Mutating a nanobody against a Geovibrionaceae lysozyme

Target lysozyme, possibly one domain of the full protein: MDEIIKRIKVYEGYSEKPYVCPAGKWTIGYGYNYEDRGFRTDEITEILRNGFSVGLAEKLLIRDVQECIRALGNIYPFFKKLDEVRHAVLADMVYQLGMNGFKEFRKMLYAVQQGDYGRASEEMRDSLWYGQSGRRSVINTTQMKTGEWEEII

Starting nanobody (VHH): QVQLQESGGGLVQAGGSLRLSCAASGSTSGIIAMGWYRQAPGKQRELVAHSLLPSITGYADSVKGRFTISRDNAKNTVYLQMNSLKPEDTAVYYCNAIDNISPRKVERYWGQGTQVTVSS

The two are predicted to dock like this:
């Protein structure tokens, strides 16, 4: 958990101001899509009192990553059996792409299910996501192949 | 620095309407929320309506269905349309803005207030 949160903070960067993400959605903090996900009543109260803080941004990030992990575990029985590194690779991909976009990696997911991480890594490289996601995709693809953490800084 | 200038207050009969305006000037790119608070004599300042980021608005229960907040982002101006006014709406109305200046620095700004008086 702590390692994937650290990595997503680096990949997404931090914005104290609202912006429109590449998918056309209003976003703030560490890539939090508030247009689709909104805020809870207590979070609205906090923003109105204290502004949008780094602390709130981290709370939202942790909550979203926990949801990505839960969704992965519910859909893919093999997910709970993965090593920590590959577990984080898939969780980060879901955070970035959403579950609908992530599910399109059918050949990669089949390879992961079979424990063929070399093939899974090749299927990740053979994607529009790989060409569009810069160092984030290179790191995740290498980690899928090796099962070892890559430097993010 | 952000400066807020309210206008549109005044005296109105119960059942009437007023429209408040609040123009923000200065370094406004970091404003994430604007809203209206009010303070009646002898009472604490209370939130009336807010515009939080694009697409999020909210209201105090006492004004729901009667008041509407709107925002003109091009003019950095927020409006409060107040319909079906009641004597208990009598208060000084304050514009408020919340500016996220940097990752760890937030500023809150207040207008000077505009008096709304609703006669019975």
């Amino acid at each position: 958990m702590d390692e994937i949160i650290k990595r997503i903070k680096v990949y997404e960067g931090y914005s104290e101001k609202p912006y429109v993400c590449p998918a056309g959605k209003w976003t703030i903090g560490y890539g939090y899509n508030y247009e689709d996900r909104g805020f809870r009543t207590d979070e609205i109260t906090e923003i109105l009192r204290n502004g949008f803080s780094v602390g709130l941004a981290e709370k939202l990030l942790i909550r979203d990553v926990q949801e990505c992990i839960r969704a992965l575990g519910n859909i893919y029985p093999f997910f709970k059996k993965l090593d920590e590194v590959r577990h984080a690779v898939l969780a980060d991909m879901v955070y970035q792409l959403g579950m609908n976009g992530f599910k399109e990696f059918r050949k990669m997911l089949y390879a992961v299910q079979q424990g063929d991480y070399g093939r899974a890594s090749e299927e990740m490289r053979d994607s529009l996501w790989y060409g569009q996601s810069g160092r984030r995709s290179v790191i995740n693809t290498t980690q899928m192949k090796t099962g070892e953490w890559e430097e993010i800084i | 620095q952000v400066q807020l200038q309210e206008s549109g207050g005044g005296l109105v009969q119960a059942g009437g309407s007023l429209r408040l305006s609040c123009a923000a000037s200065g370094s406004t790119s970091g404003i994430i929320a604007m809203g209206w608070y009010r303070q009646a004599p002898g009472k604490q300042r209370e939130l009336v309506a807010h515009s939080l980021l694009p697409s999020i608005t909210g209201y105090a229960d006492s004004v729901k269905g009667r008041f509407t907040i709107s925002r003109d982002n091009a003019k950095n101006t927020v409006y409060l349309q107040m319909n079906s006014l009641k004597p208990e709406d009598t208060a000084v109305y304050y514009c408020n803005a919340i500016d996220n200046i940097s990752p760890r620095k937030v500023e809150r700004y207040w207008g000077q207030g505009t008096q709304v008086t609703v006669s019975s």

The site combines a helical stretch of the target, including I44, I47 and L48, with loop residues such as E16, P18, F39 and F52. The nanobody's CDR2 lies on mostly hydrophobic surface, CDR1 meets target G51 and F52, and CDR3 supplies packing and hydrogen bonds to the target's backbone. Numbering is sequential along each chain, and residues belong to the binder unless marked as the target's.

All structures and binding effects here are model predictions, and experiments might disagree. Each candidate is made from the best design so far, the baseline, and compared with it.

The first candidate is S102D, at a CDR3 serine that grazes target E16. It is predicted to bind worse and is dropped. No reliable pose emerges, though repulsion between the two carboxylates is plausible.

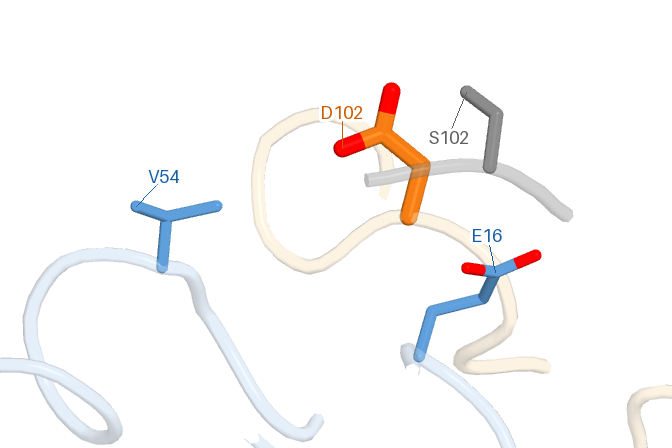
S102D overlaid on the baseline pose, with the old side chain gray, the new one orange, and target E16 and V54 blue. Each close-up shows one of several predicted models, with close polar atoms joined by dashes; the discussion ignores those that don't recur across predictions.

H50I+N100R+I101K replaces a histidine resting on target L48, an asparagine hydrogen-bonded to the backbone of target E16 and F52, and an isoleucine brushing target E16. The combination is predicted to destabilize the complex severely. Its binding geometry is uncertain, and no single mutation can be blamed.

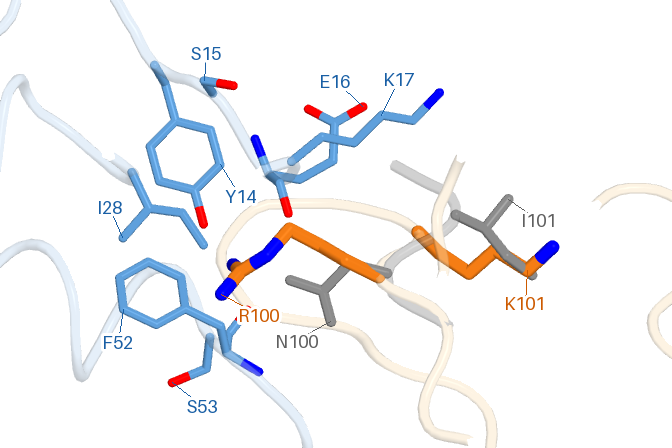
N100R+I101K overlaid on the baseline pose, near target Y14, E16, K17 and F52.

I56V shortens a CDR2 side chain lying against target F39. Predicted binding is worse. The nanobody cannot be placed with confidence, but valine may reach the aromatic ring less well.

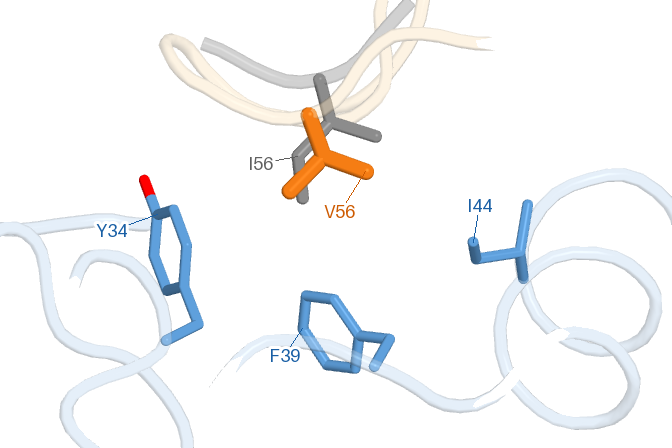
I56V with target Y34, F39 and I44.

P103K exchanges a CDR3 proline that contacts target Y14. This candidate is predicted to bind better and becomes the baseline. Lysine keeps that contact, so packing alone does not explain the gain. A freer backbone or a positive charge near target E16 may help.

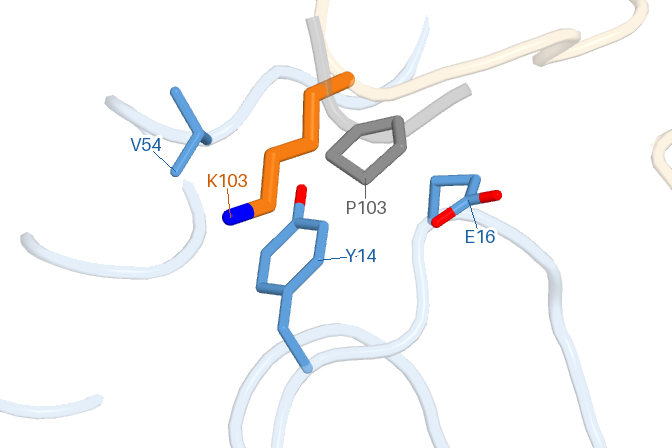
P103K with target Y14, E16 and V54.

N100Q lengthens the amide that bonds to the backbone of target E16 and F52. The mutation is predicted to stabilize the complex and is kept. Glutamine retains the bond and packing with target F52, while trading the bond to target E16 for packing. Elsewhere, the P54 backbone gains a hydrogen bond to target Y34, and R108 settles against target R49. The extra methylene may let the whole interface seat better.

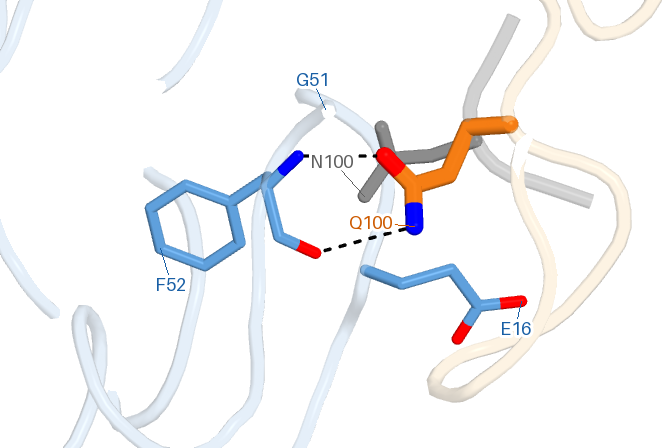
N100Q with target E16, G51 and F52.

P54A+K103D+V106I alters a proline touching target P18, W26 and Y34, a lysine on target Y14 and V54, and a valine on target N50 and G51. The result is predicted to bind worse. Alanine holds only target W26, aspartate leaves target Y14, and isoleucine makes only glancing contact. New hydrogen bonds, from D103 to the backbone of target V54 and from the L53 backbone to target Y34, apparently do not repay the lost packing.

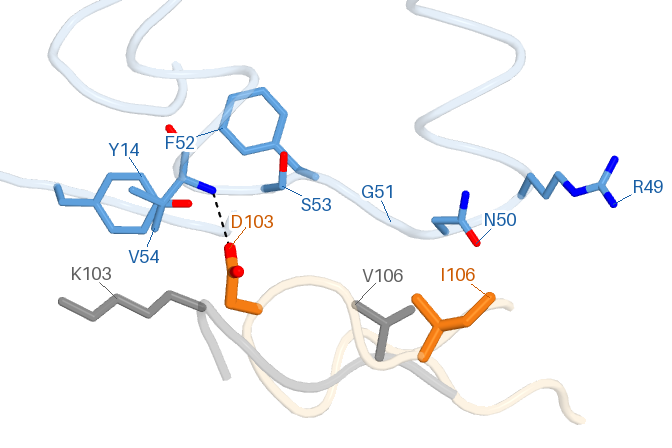
K103D+V106I with target Y14, N50, G51, S53 and V54.

Q100R replaces the glutamine that lies against target E16 and bonds to the backbone of target F52. It is predicted to bind far worse, with no dependable pose. Arginine here also featured in an earlier large loss, suggesting that a fitted amide matters more than a charge opposite to the nearby glutamate.

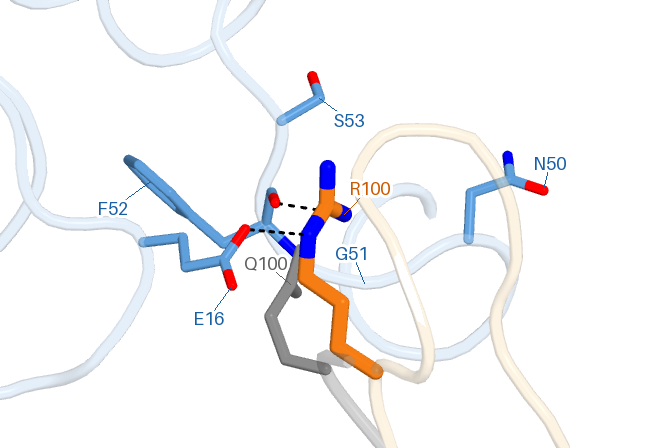
Q100R with target E16, G51 and F52.

I98A trims the CDR3 isoleucine that covers target L48. This is predicted to destabilize the complex greatly. The new contacts are uncertain, but alanine probably leaves a hydrophobic gap beside the leucine.

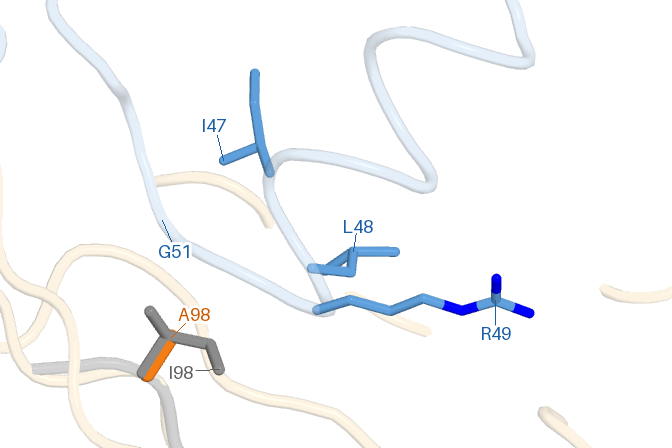
I98A overlaid on the baseline pose, near target I47, L48, R49 and G51.

S102R puts a positive charge where serine lightly touches target E16. The candidate is predicted to bind much worse. Arginine finds no lasting partner, and V106 loses its packing on target G51. Since both charges fare poorly, size or loop shape may be the constraint.

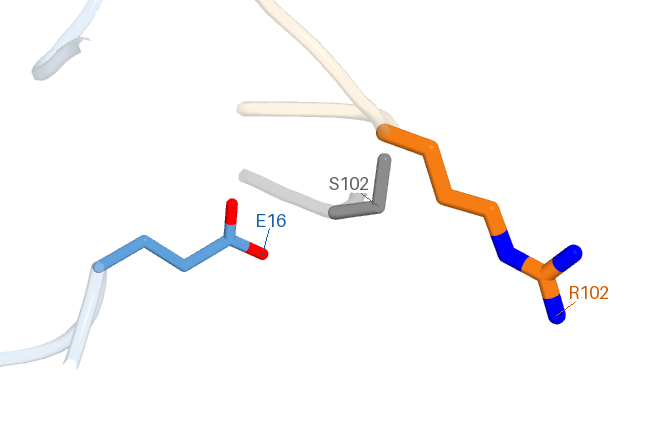
S102R with target E16.

A33L enlarges a CDR1 alanine just within reach of target L48. Predicted binding is far worse, and no clear pose results. There may be too little room for leucine.

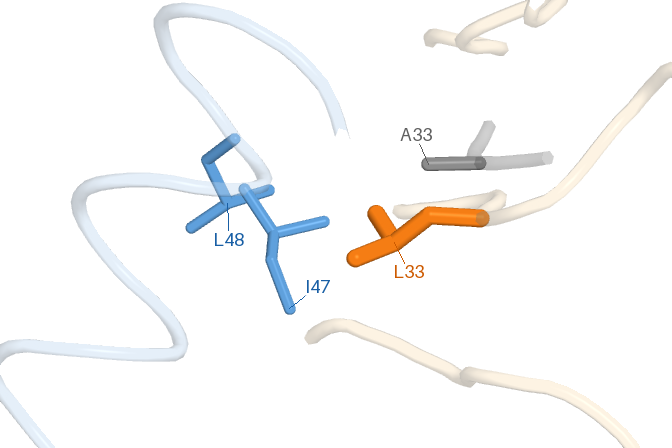
A33L with target I47 and L48.

G30L+L52D+I98F changes a glycine grazing target K17, a leucine against target I44, I47 and L48, and the isoleucine on target L48. Together they are predicted to destabilize the complex strongly, leaving its geometry unresolved. Burying aspartate among aliphatic side chains is a likely cost, although the mutations are not separated.

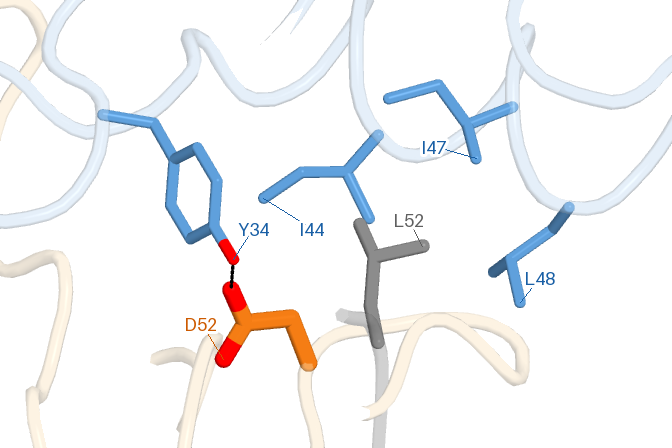
L52D with target Y34, I44, I47 and L48.

L53F places a ring where a CDR2 leucine sits among target P18, I28, Y34 and F39. It is predicted to bind better and is carried forward. Phenylalanine keeps those neighbors and adds target I47 and F52, although binder L52 loses target L48. The ring probably fills this partly aromatic pocket more completely.

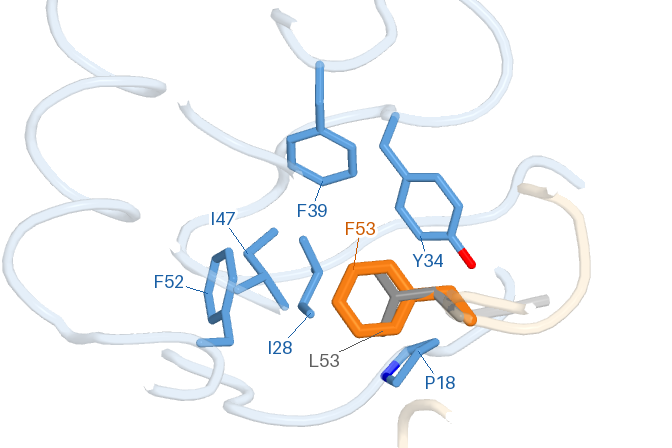
L53F with target P18, I28, Y34, F39, I47 and F52.

L52W enlarges the adjacent leucine, which rests on target I44 and I47. The nanobody is predicted to bind far worse and has no convincing placement. The helix face seems to suit a medium aliphatic side chain, with little space for an indole.

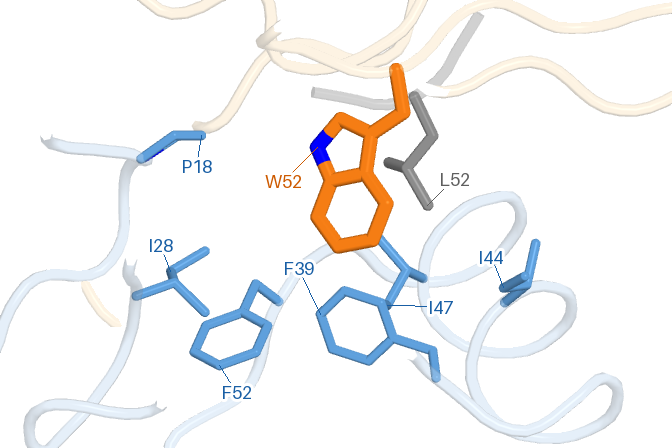
L52W overlaid on the baseline pose, near target F39, I44, I47 and F52.

S102Y brings an aromatic ring to the serine at the edge of target E16. Binding is predicted to be worse. Tyrosine makes no persistent contact. Q100 and K103 lose packing on target E16, and K103 also leaves target Y14, despite new hydrogen bonds elsewhere in CDR3. Every larger residue tried here loses, so serine may preserve the loop's shape.

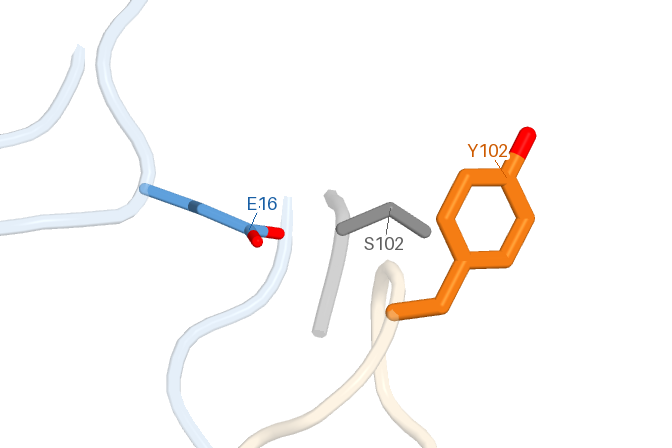
S102Y with target E16.

V106S swaps the valine over target N50 and G51 for a small polar residue. Predicted binding is about the same, and the baseline stays. Serine hydrogen-bonds to the backbone of target N50, perhaps offsetting packing lost here and between K103 and target E16.

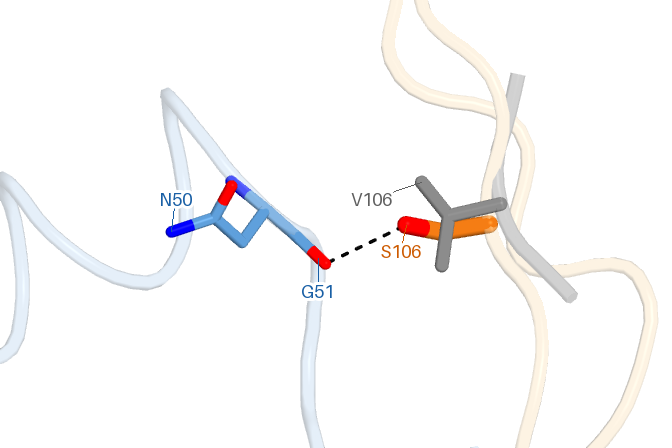
V106S with target N50 and G51.

K105R changes a CDR3 lysine with no regular target partner. The complex is predicted to be about as stable as before, and the mutation is not adopted. Arginine keeps the charge and likewise stays off the target, which probably explains the indifference.

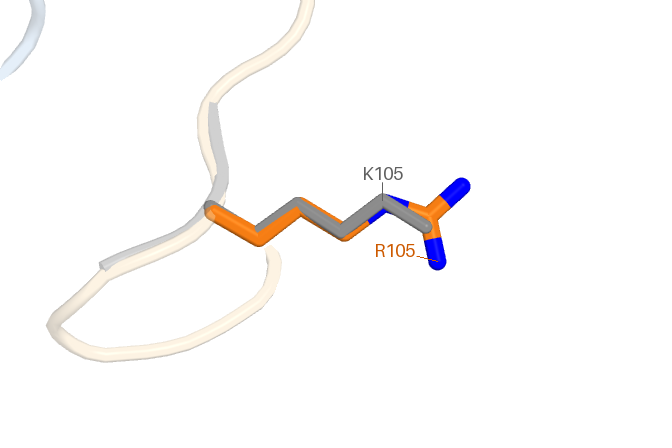
K105R, with no target residue near enough to draw.

P54G+I98V+K105R replaces the proline on target P18 and W26, the isoleucine on target L48, and that free lysine. The set is predicted to stabilize the complex, and all three enter the baseline. Valine still covers target L48, glycine and arginine make no sustained contact, and F53 loses target F52. These contacts do not explain the gain. K105R alone is neutral, so a more flexible CDR2 or a better fit at position 98 may contribute, but neither is isolated.

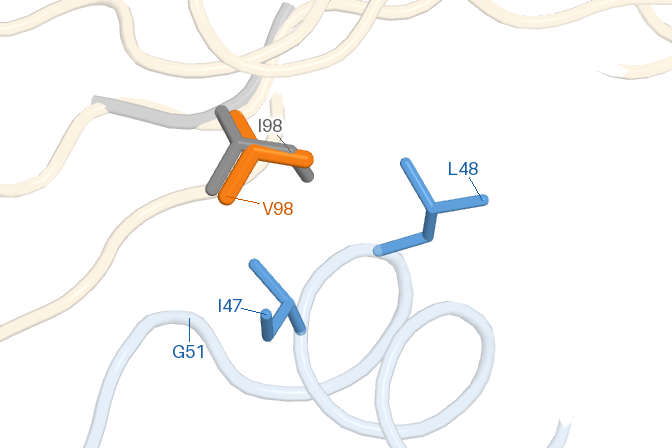
I98V with target I47, L48 and G51.

V106T substitutes a hydroxyl for a methyl on the valine against target N50 and G51. Predicted binding is essentially unchanged, so valine remains. Threonine keeps the packing and bonds to the backbone of target N50, a gain perhaps canceled by the cost of shedding water.

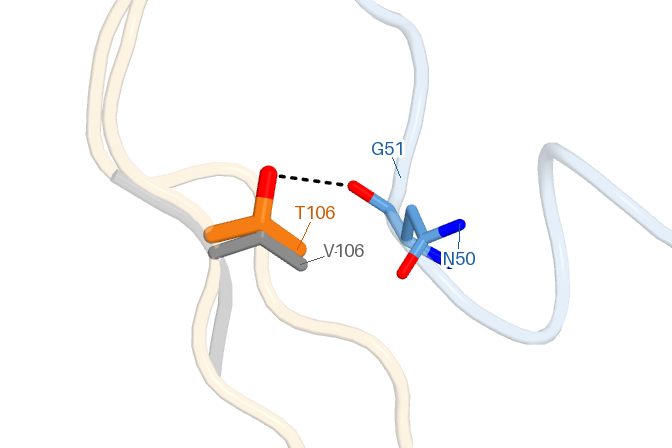
V106T with target N50 and G51.

The best design carries L53F+P54G+I98V+N100Q+P103K+K105R and is predicted to bind far better than the start, with a confidently modelled interface.

Final nanobody: QVQLQESGGGLVQAGGSLRLSCAASGSTSGIIAMGWYRQAPGKQRELVAHSLFGSITGYADSVKGRFTISRDNAKNTVYLQMNSLKPEDTAVYYCNAVDQISKRRVERYWGQGTQVTVSS

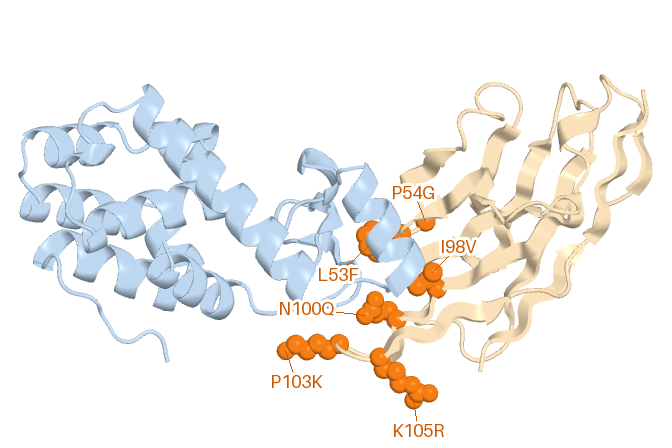
The final complex, with the target pale blue, the binder pale orange and the mutated side chains as orange spheres.

For this target, the predictions favor a closely fitted hydrophobic core. Aromatic F53 occupies the pocket of target P18, I28, Y34 and F39, with I56 beside it. Medium aliphatic residues at positions 52 and 98, together with H50, cover target I44, I47 and L48. Around that core, the Q100 amide and R108 bond to the backbone of target F52 and L48 respectively, and the long K103 side chain lies on target Y14 and V54. Position 106 accepts valine, serine or threonine, position 105 takes lysine or arginine, and glycine at 54 works in the combination tried.

The predictions argue against enlarging A33 or S102, shortening I56, cutting position 98 down to alanine, and placing arginine at 100. At position 52 they disfavor tryptophan and probably a negative charge.